The target is a DUF7793 domain-containing protein from Cytophagales, possibly a single domain of it.

Target sequence: MANFEKNPNIRSTEHLELFVEGGILHCIYKEVDMVDLEYAQACVSERLAFIDGKAYPSLFDITRIKQSTKEARDFMANEGNDLVSASAILIGSPMLKMTANFYIMVNKPKNPTRMFTDRKSALEWLSQFSA

Starting nanobody, numbered sequentially along the chain: QVQLVESGGGLVQAGGSLRLSCAASGANAGLDLVTWFRQAPGKEREFVAAVSLNKGATTYLPSVKGRFTISRDNAKNTVYLQMSSLKPEDTAVYYCGGITEVFSFLIFLVAYWGQGTQVTVSS

Computed backbone of the complex, before any changes:
């Protein structure tokens, strides 16, 4: 996601690149080997500060995260959903897309959530939630 | 450590049936999902079917729905893929993958893979 010619107003934080386009928040995780709880807390804080109280359908690009701890994943599944009206999660493995979406269907997160391997499809899906 | 062993592959004529097994040894490893994948010659590995071990839900690749059935036998720690109405395009190496506890949408891991079992469907 970095180096988008169409999005010159990207806010770059310590952990994220953030912007809003077409009523959709783009939340791109910078390259990281391990997201632990403290790291996840910082990422959520950075996103919430950027969006300043407004909820968005959100694209989370996690393609450059290598690992996460259980505590981080639990935090992201709960507190990490603050002010997220719908989540499209961009992952790097096409083979795992159906498995990941099956997991989501079985475990039913609070907000509409779906995994994608291409950005265009993710944004098309999110557009239904842009009021 | 969980080990997954596929079995039940072989040569079968079109229209025939096979039942694949994915046996897990060390089955107290907390597997949440078992997924069957396949890889045909010259193609990328693709999803076939999955079952939730805790909730019993299943899902299928659309092209196999109605022909394949994934099921589990918790007493034997075994997941089955019953394949019926087999077609030559079902020819592939079939793999099972075990997914341990997946708590988050941040990263998905297939924690364990089997070695694969060959299915060949002749016309």
């Amino acid at each position: 996601m970095a180096n988008f010619e169409k999005n010159p107003n990207i806010r770059s934080t310590e952990h994220l690149e953030l912007f809003v386009e077409g009523g959709i928040l783009h939340c791109i995780y910078k390259e990281v080997d391990m997201v632990d709880l403290e790291y996840a807390q910082a990422c959520v804080s950075e996103r919430l500060a950027f969006i300043d109280g407004k909820a968005y359908p959100s694209l989370f690009d996690i393609t450059r995260i290598k690992q996460s701890t259980k505590e981080a994943r639990d935090f992201m599944a709960n507190e990490g959903n603050d002010l997220v009206s719908a989540s499209a999660i961009l992952i790097g493995s096409p083979m795992l897309k159906m498995t990941a979406n099956f997991y989501i269907m079985v475990n039913k997160p609070k907000n509409p959530t779906r995994m994608f391997t291409d950005r265009k499809s993710a944004l098309e899906w999110l557009s239904q939630f842009s009021a | 450590q969980v080990q997954l062993v596929e079995s039940g592959g072989g040569l079968v004529q079109a229209g025939g049936s096979l039942r694949l097994s994915c046996a897990a040894s060390g089955a107290n490893a907390g597997l949440d999902l078992v997924t069957w994948f396949r890889q045909a010659p010259g193609k990328e590995r693709e999803f076939v079917a999955a079952v939730s071990l805790n909730k019993g839900a299943t899902t299928y690749l659309p092209s196999v729905k109605g022909r394949f059935t994934i099921s589990r036998d918790n007493a034997k720690n075994t997941v089955y893929l019953q394949m019926s109405s087999l077609k030559p395009e079902d020819t592939a190496v079939y793999y099972c993958g075990g997914i341990t506890e997946v708590f988050s949408f941040l990263i998905f891991l297939v924690a364990y893979w089997g070695q694969g079992t060959q299915v060949t469907v002749s016309s």

All structures here were computed models, and all binding outcomes were predicted from them rather than measured.

The first trial, F108V in the binder's CDR3, made no clear difference to predicted stability. Neither phenylalanine nor valine held a steady target contact, although the binder's Trp113 lost its packing against target Met95. The starting design remained the baseline.

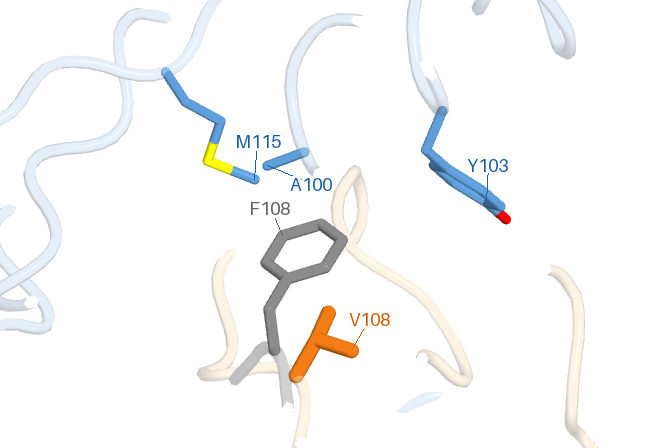
F108V near target Ala100, Tyr103 and Met115, with the old side chain gray, the new one orange and target residues blue. In every panel, a dashed line is a polar contact in that particular model; a bond that most other predictions lack is treated as absent in the text.

K55G, in CDR2, was neither favored nor disfavored by the calculation. The lysine had packed against target Val106 and hydrogen-bonded to its backbone, and glycine did neither. A new salt bridge from binder Glu101 to target Lys70 may have compensated, though that glutamate also approached the target's like-charged Asp74.

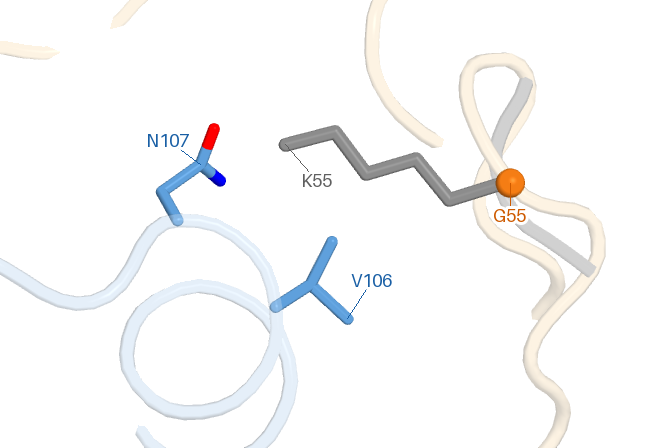
K55G beside target Val106 and Asn107.

With F103L in CDR3, predicted stability again held level. The phenylalanine had only grazed the target, whereas leucine settled against its helical Tyr103 and Ile104, and binder Asp32 and Glu101 gained hydrogen bonds to that tyrosine. The added contacts brought no evident advantage.

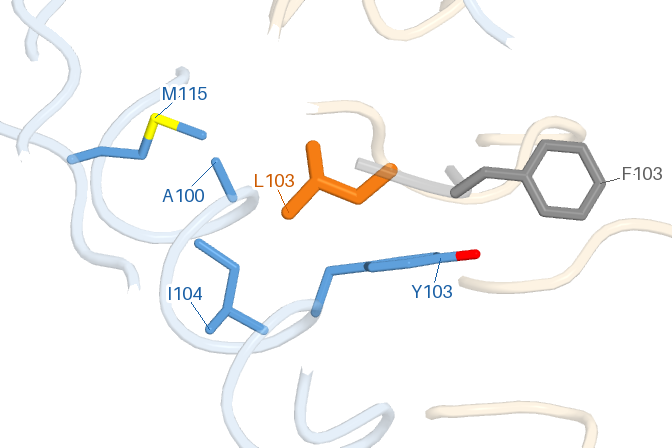
F103L near target Tyr103 and Ile104, with the old binder laid onto the new pose.

The calculation disfavored S52N+S104E+F105Y. Binder Ser52 had rested on target Phe102 and Val106, Ser104 on Arg73, and Phe105 on Ile89 and Pro109. The variant could not be placed reliably, so there were no new contacts to compare and no single substitution to blame.

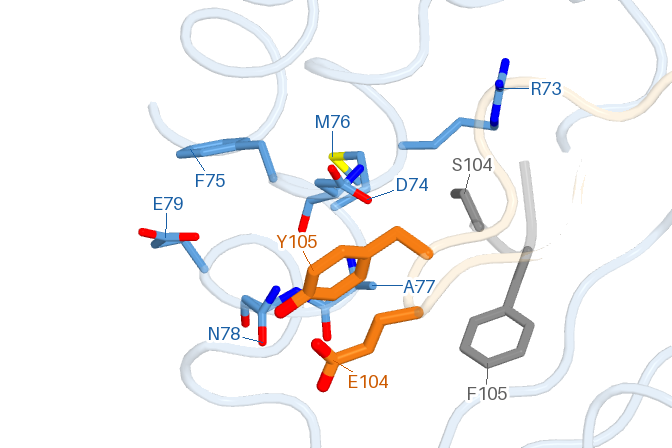
F105Y and S104E near target Arg73, Met76 and Ala77, with the variant laid onto the earlier pose.

F108Y came out about even in the calculation. Where phenylalanine had lacked a steady partner, tyrosine merely brushed target Ile65, and the binder's Phe103 and Phe105 picked up packing on target Ala77 and Met76. In this pose, position 108 seemed to matter little.

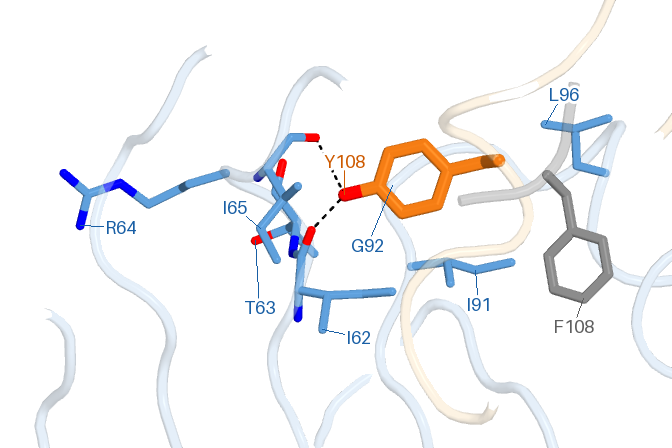
F108Y near target Ile62, Ile65 and Ile91.

F105L, also in CDR3, was predicted to leave stability essentially unchanged. The side chain exchanged target Ile89 and Pro109 for Phe60, one nonpolar contact surface for another, while binder Val102 lost its backbone hydrogen bond to target Tyr103.

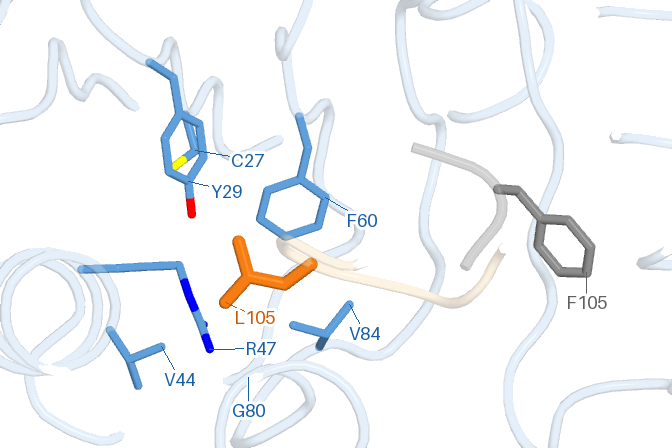
F105L near target Tyr29 and Phe60, with the old binder laid onto the new pose.

T35R+I107Y was predicted to destabilize the complex. Binder Thr35 in CDR1 and Ile107 in CDR3 had only skimmed target Thr99 and Ile62, respectively. Both replacements were bulkier and might have crowded the interface, but without a trustworthy pose that remained a guess.

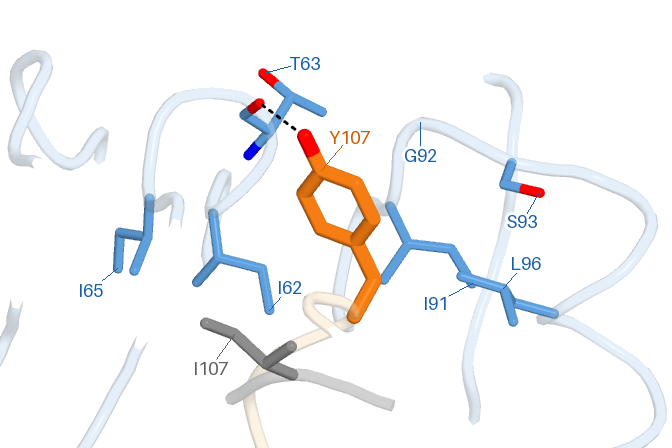
I107Y near target Ile62, Ile65 and Ile91.

The next trial, L33Y+F103I+S104A, was disfavored by the calculation. In CDR1, Leu33 had packed against target Phe102 and Tyr103, while in CDR3 Phe103 had made only glancing contacts and Ser104 had leaned on target Arg73. No dependable pose emerged to distinguish their effects.

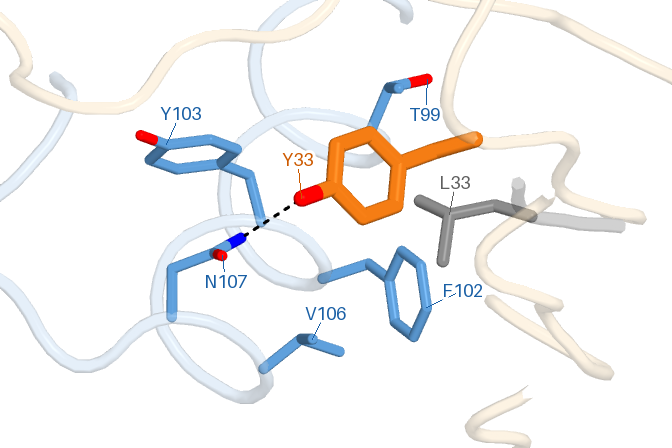
L33Y, from the triple substitution, near target Phe102, Tyr103 and Val106.

L33Y alone was also predicted to destabilize the complex. Its pose was again uncertain, but this substitution was evidently sufficient for a setback. Tyrosine's hydroxyl may have been poorly accommodated where leucine had met the target's aromatic rings. The baseline was still the starting design.

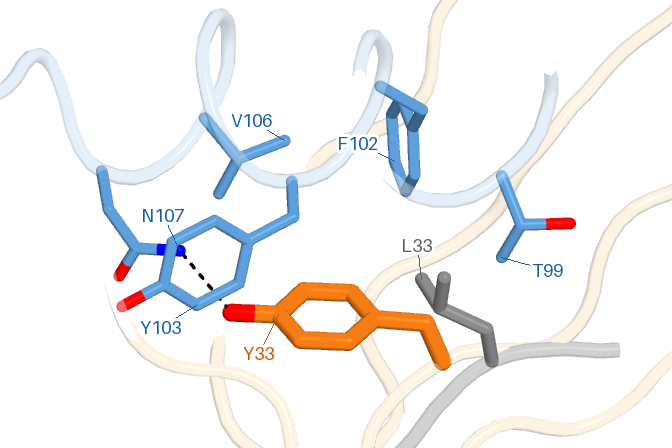
L33Y alone, near target Phe102, Tyr103 and Val106.

F105L+I107G was favored by the calculation and became the baseline. Binder Leu105 now packed against Phe60 and Ile89 on the target's strands, as well as Met76 and Asn81, while Gly107 made only faint contacts. Binder Glu101 gained a salt bridge to target Arg73, and binder Phe103 settled onto target Tyr103 and Ile104. Since F105L alone had been neutral, the gain appeared to need the glycine, whose flexibility may have let CDR3 reseat itself.

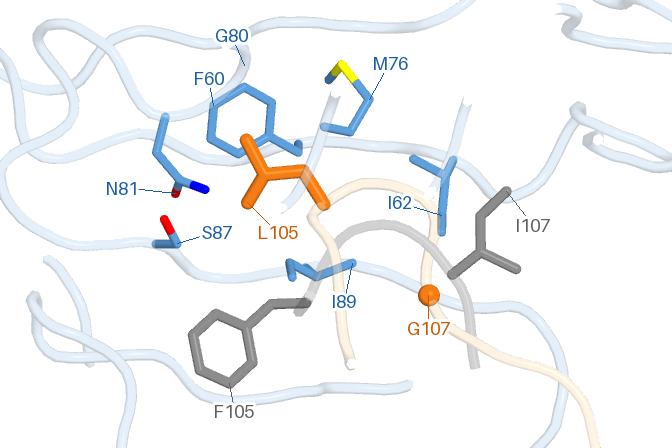
F105L and I107G near target Phe60, Met76 and Ile89, with the old binder laid onto the new pose.

A111D, in CDR3, was predicted to stabilize the complex and was carried forward. Alanine had made no lasting target contact, but aspartate formed a salt bridge with the target's helical Arg73, and binder Val102 gained packing on target Ala77. Complementing the arginine's positive charge was a plausible source of the benefit.

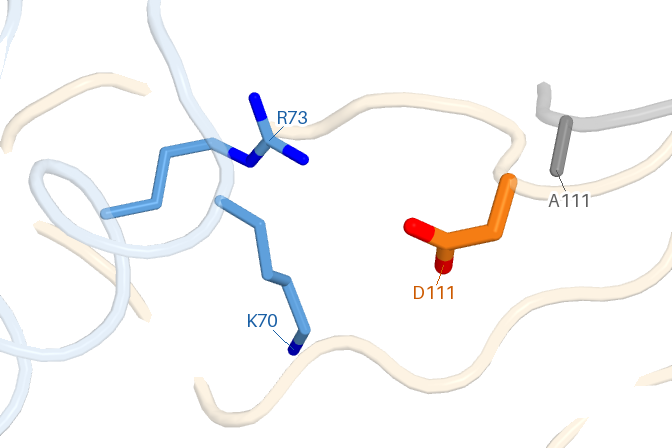
A111D near target Lys70 and Arg73.

The calculation strongly favored L33F+I99K+L109G, which became the new baseline. Binder Phe33 kept leucine's contacts with target Phe102 and Tyr103 and extended along that helix to Val106 and Asn107. Lys99 in CDR3 packed against target Tyr103, where isoleucine had only brushed Thr99. Gly109 gave up leucine's packing on target Arg73, and binder Leu105 gained contacts including target Tyr29 and Ile62.

The credit could not be divided among these substitutions. Still, a ring fitted at binder position 33 in this setting, consistent with the hydroxyl having been tyrosine's problem.

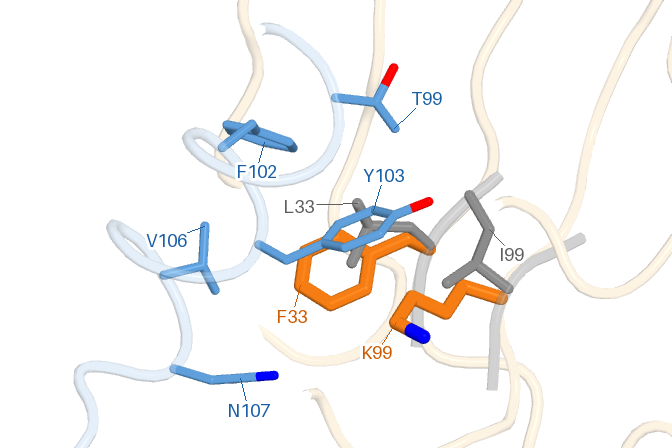
L33F and I99K near target Phe102, Tyr103, Val106 and Asn107.

S52T, in CDR2, was predicted to destabilize the complex considerably. Serine had touched target Val106, and threonine reached Phe102 as well. However, binder Asp32 lost its hydrogen bond to target Asn107, Lys55 lost its packing on target Val106, and Lys99 drew near the target's like-charged Arg73. The extra methyl group may have nudged the binder out of a close fit.

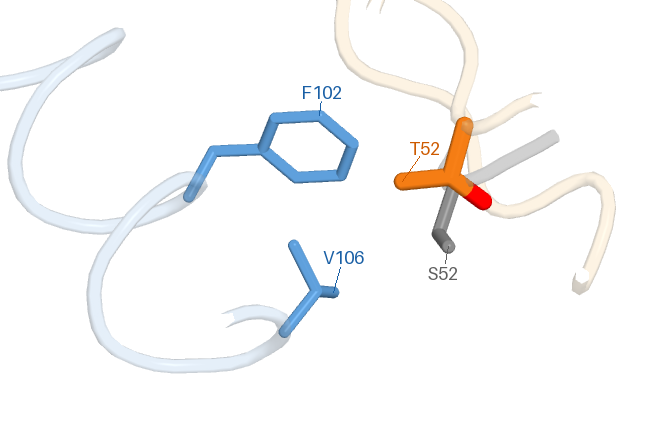
S52T beside target Phe102 and Val106.

A50L, also in CDR2, was heavily disfavored by the calculation. Leucine kept alanine's contact with target Phe102 and added Thr99, but over in CDR3, Leu105 lost target Tyr29 and Ile62, and Ser104 lost target Met76. A larger side chain here seemed to buy local packing at the expense of the fit elsewhere.

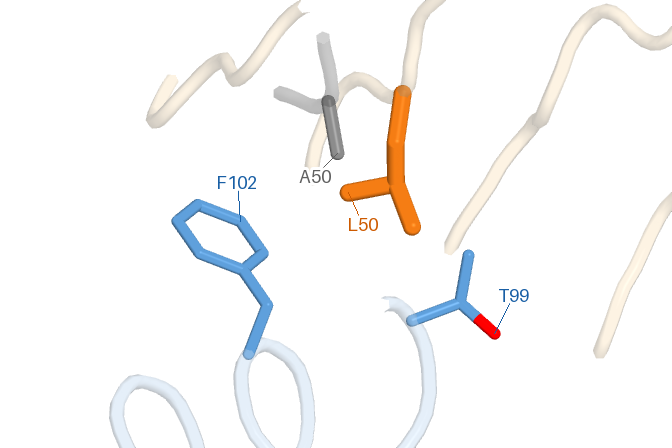
A50L beside target Thr99 and Phe102.

For D32N+T58G, the prediction was a much less stable complex. In CDR1, Asp32 had hydrogen-bonded to target Asn107, whereas asparagine found no steady partner. Position 58 in CDR2 only grazed target Phe102 before and after. Binder Phe103 and Trp113 also lost target Met115 and Met95, respectively. The missing hydrogen bond was a reasonable suspect, though the glycine could equally have loosened CDR2.

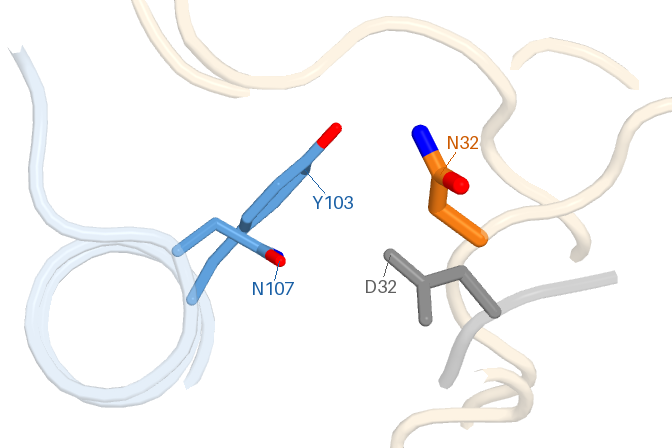
D32N near target Tyr103 and Asn107.

The calculation strongly disfavored L105Y. Tyrosine retained leucine's packing on target Phe60, Met76 and Ile89 but lost Tyr29 and Ile62, and neighboring binder Leu106 lost target Ala72. The salt bridge from binder Asp111 to target Arg73, which had lapsed in the baseline, returned without rescuing the variant. A rigid ring with a polar tip probably suited this largely nonpolar pocket less well than leucine.

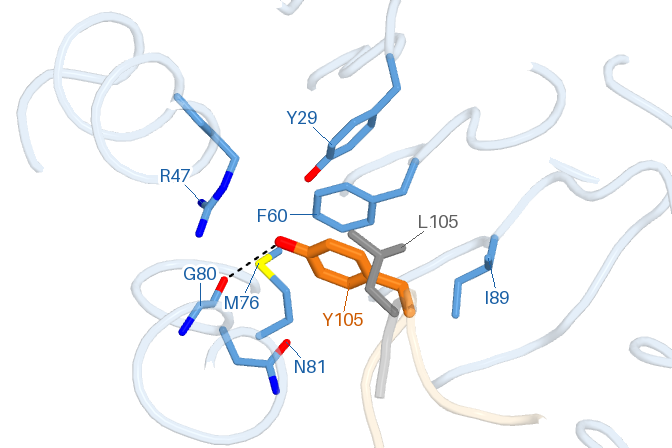
L105Y among target Tyr29, Phe60, Met76 and Ile89.

K55N+S104T+L105F was predicted to destabilize the complex substantially. Binder Asn55 lost lysine's hydrogen bond and most of its contact with target Val106. Thr104 lost serine's hydrogen bond to the backbone of target Arg73 and its packing on Met76 and Ala77. Like tyrosine, Phe105 missed target Tyr29 and Ile62. No substitution could be singled out, especially as losing Lys55 and having Phe105 had both been tolerated in the starting pose.

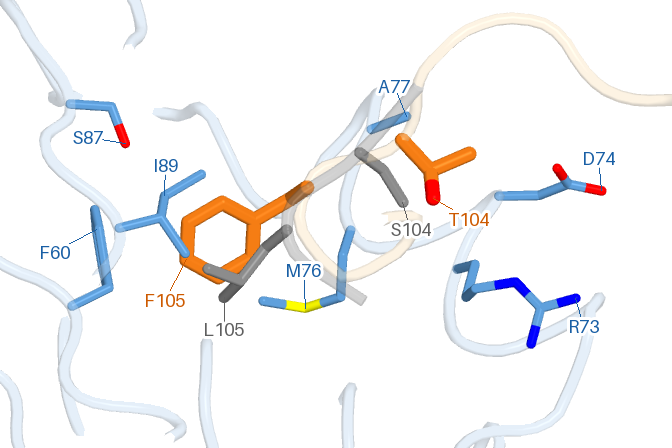
L105F and S104T near target Phe60, Arg73, Met76 and Ile89.

The best design overall carried L33F+I99K+F105L+I107G+L109G+A111D. The calculation favored it strongly over the start and modeled its interface with confidence.

Final sequence: QVQLVESGGGLVQAGGSLRLSCAASGANAGLDFVTWFRQAPGKEREFVAAVSLNKGATTYLPSVKGRFTISRDNAKNTVYLQMSSLKPEDTAVYYCGGKTEVFSLLGFGVDYWGQGTQVTVSS

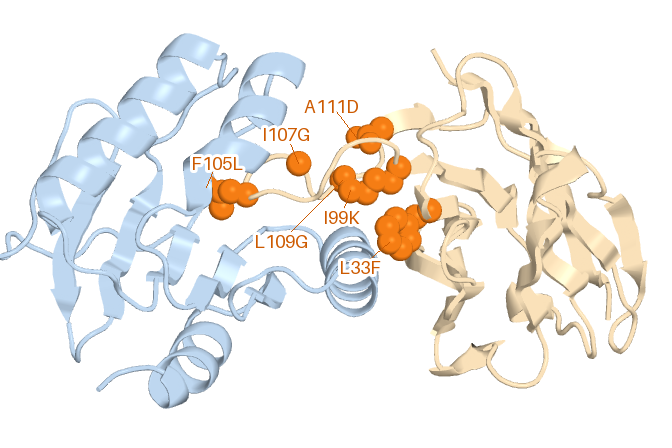
The whole final complex, with the target pale blue, the binder pale orange and side chains that differ from the start as orange spheres.

For this target, the predictions favored a binder that covered the helix from Met95 to Asn107. Framework Phe37, Arg45, Phe47 and Trp113 lay over its methionines, while Phe33 and Lys99 met the target's Tyr103. Small side chains were preferred at binder positions 50 and 52, facing target Phe102 and Val106, and Asp32 and Lys55 supplied hydrogen bonds at the helix's end.

The models also favored hydrophobic CDR3 residues at 103, 105, 106 and 108, packed against the target's strands and nearby loops and helices. Leucine suited the final pocket at binder position 105, alongside a small, hydrogen-bonding Ser104 and glycines at 107 and 109, although neither glycine was tested alone. Acidic side chains suited the surroundings of target Arg73: Asp111 was favored when introduced, though Glu101 held the salt bridge in the final model.

The predictions argued against tyrosine at binder position 33, added bulk at 50 or 52, and tyrosine at 105 once CDR3 had reseated. Extra local contact was not favored when it came with a poorer fit across the rest of the interface.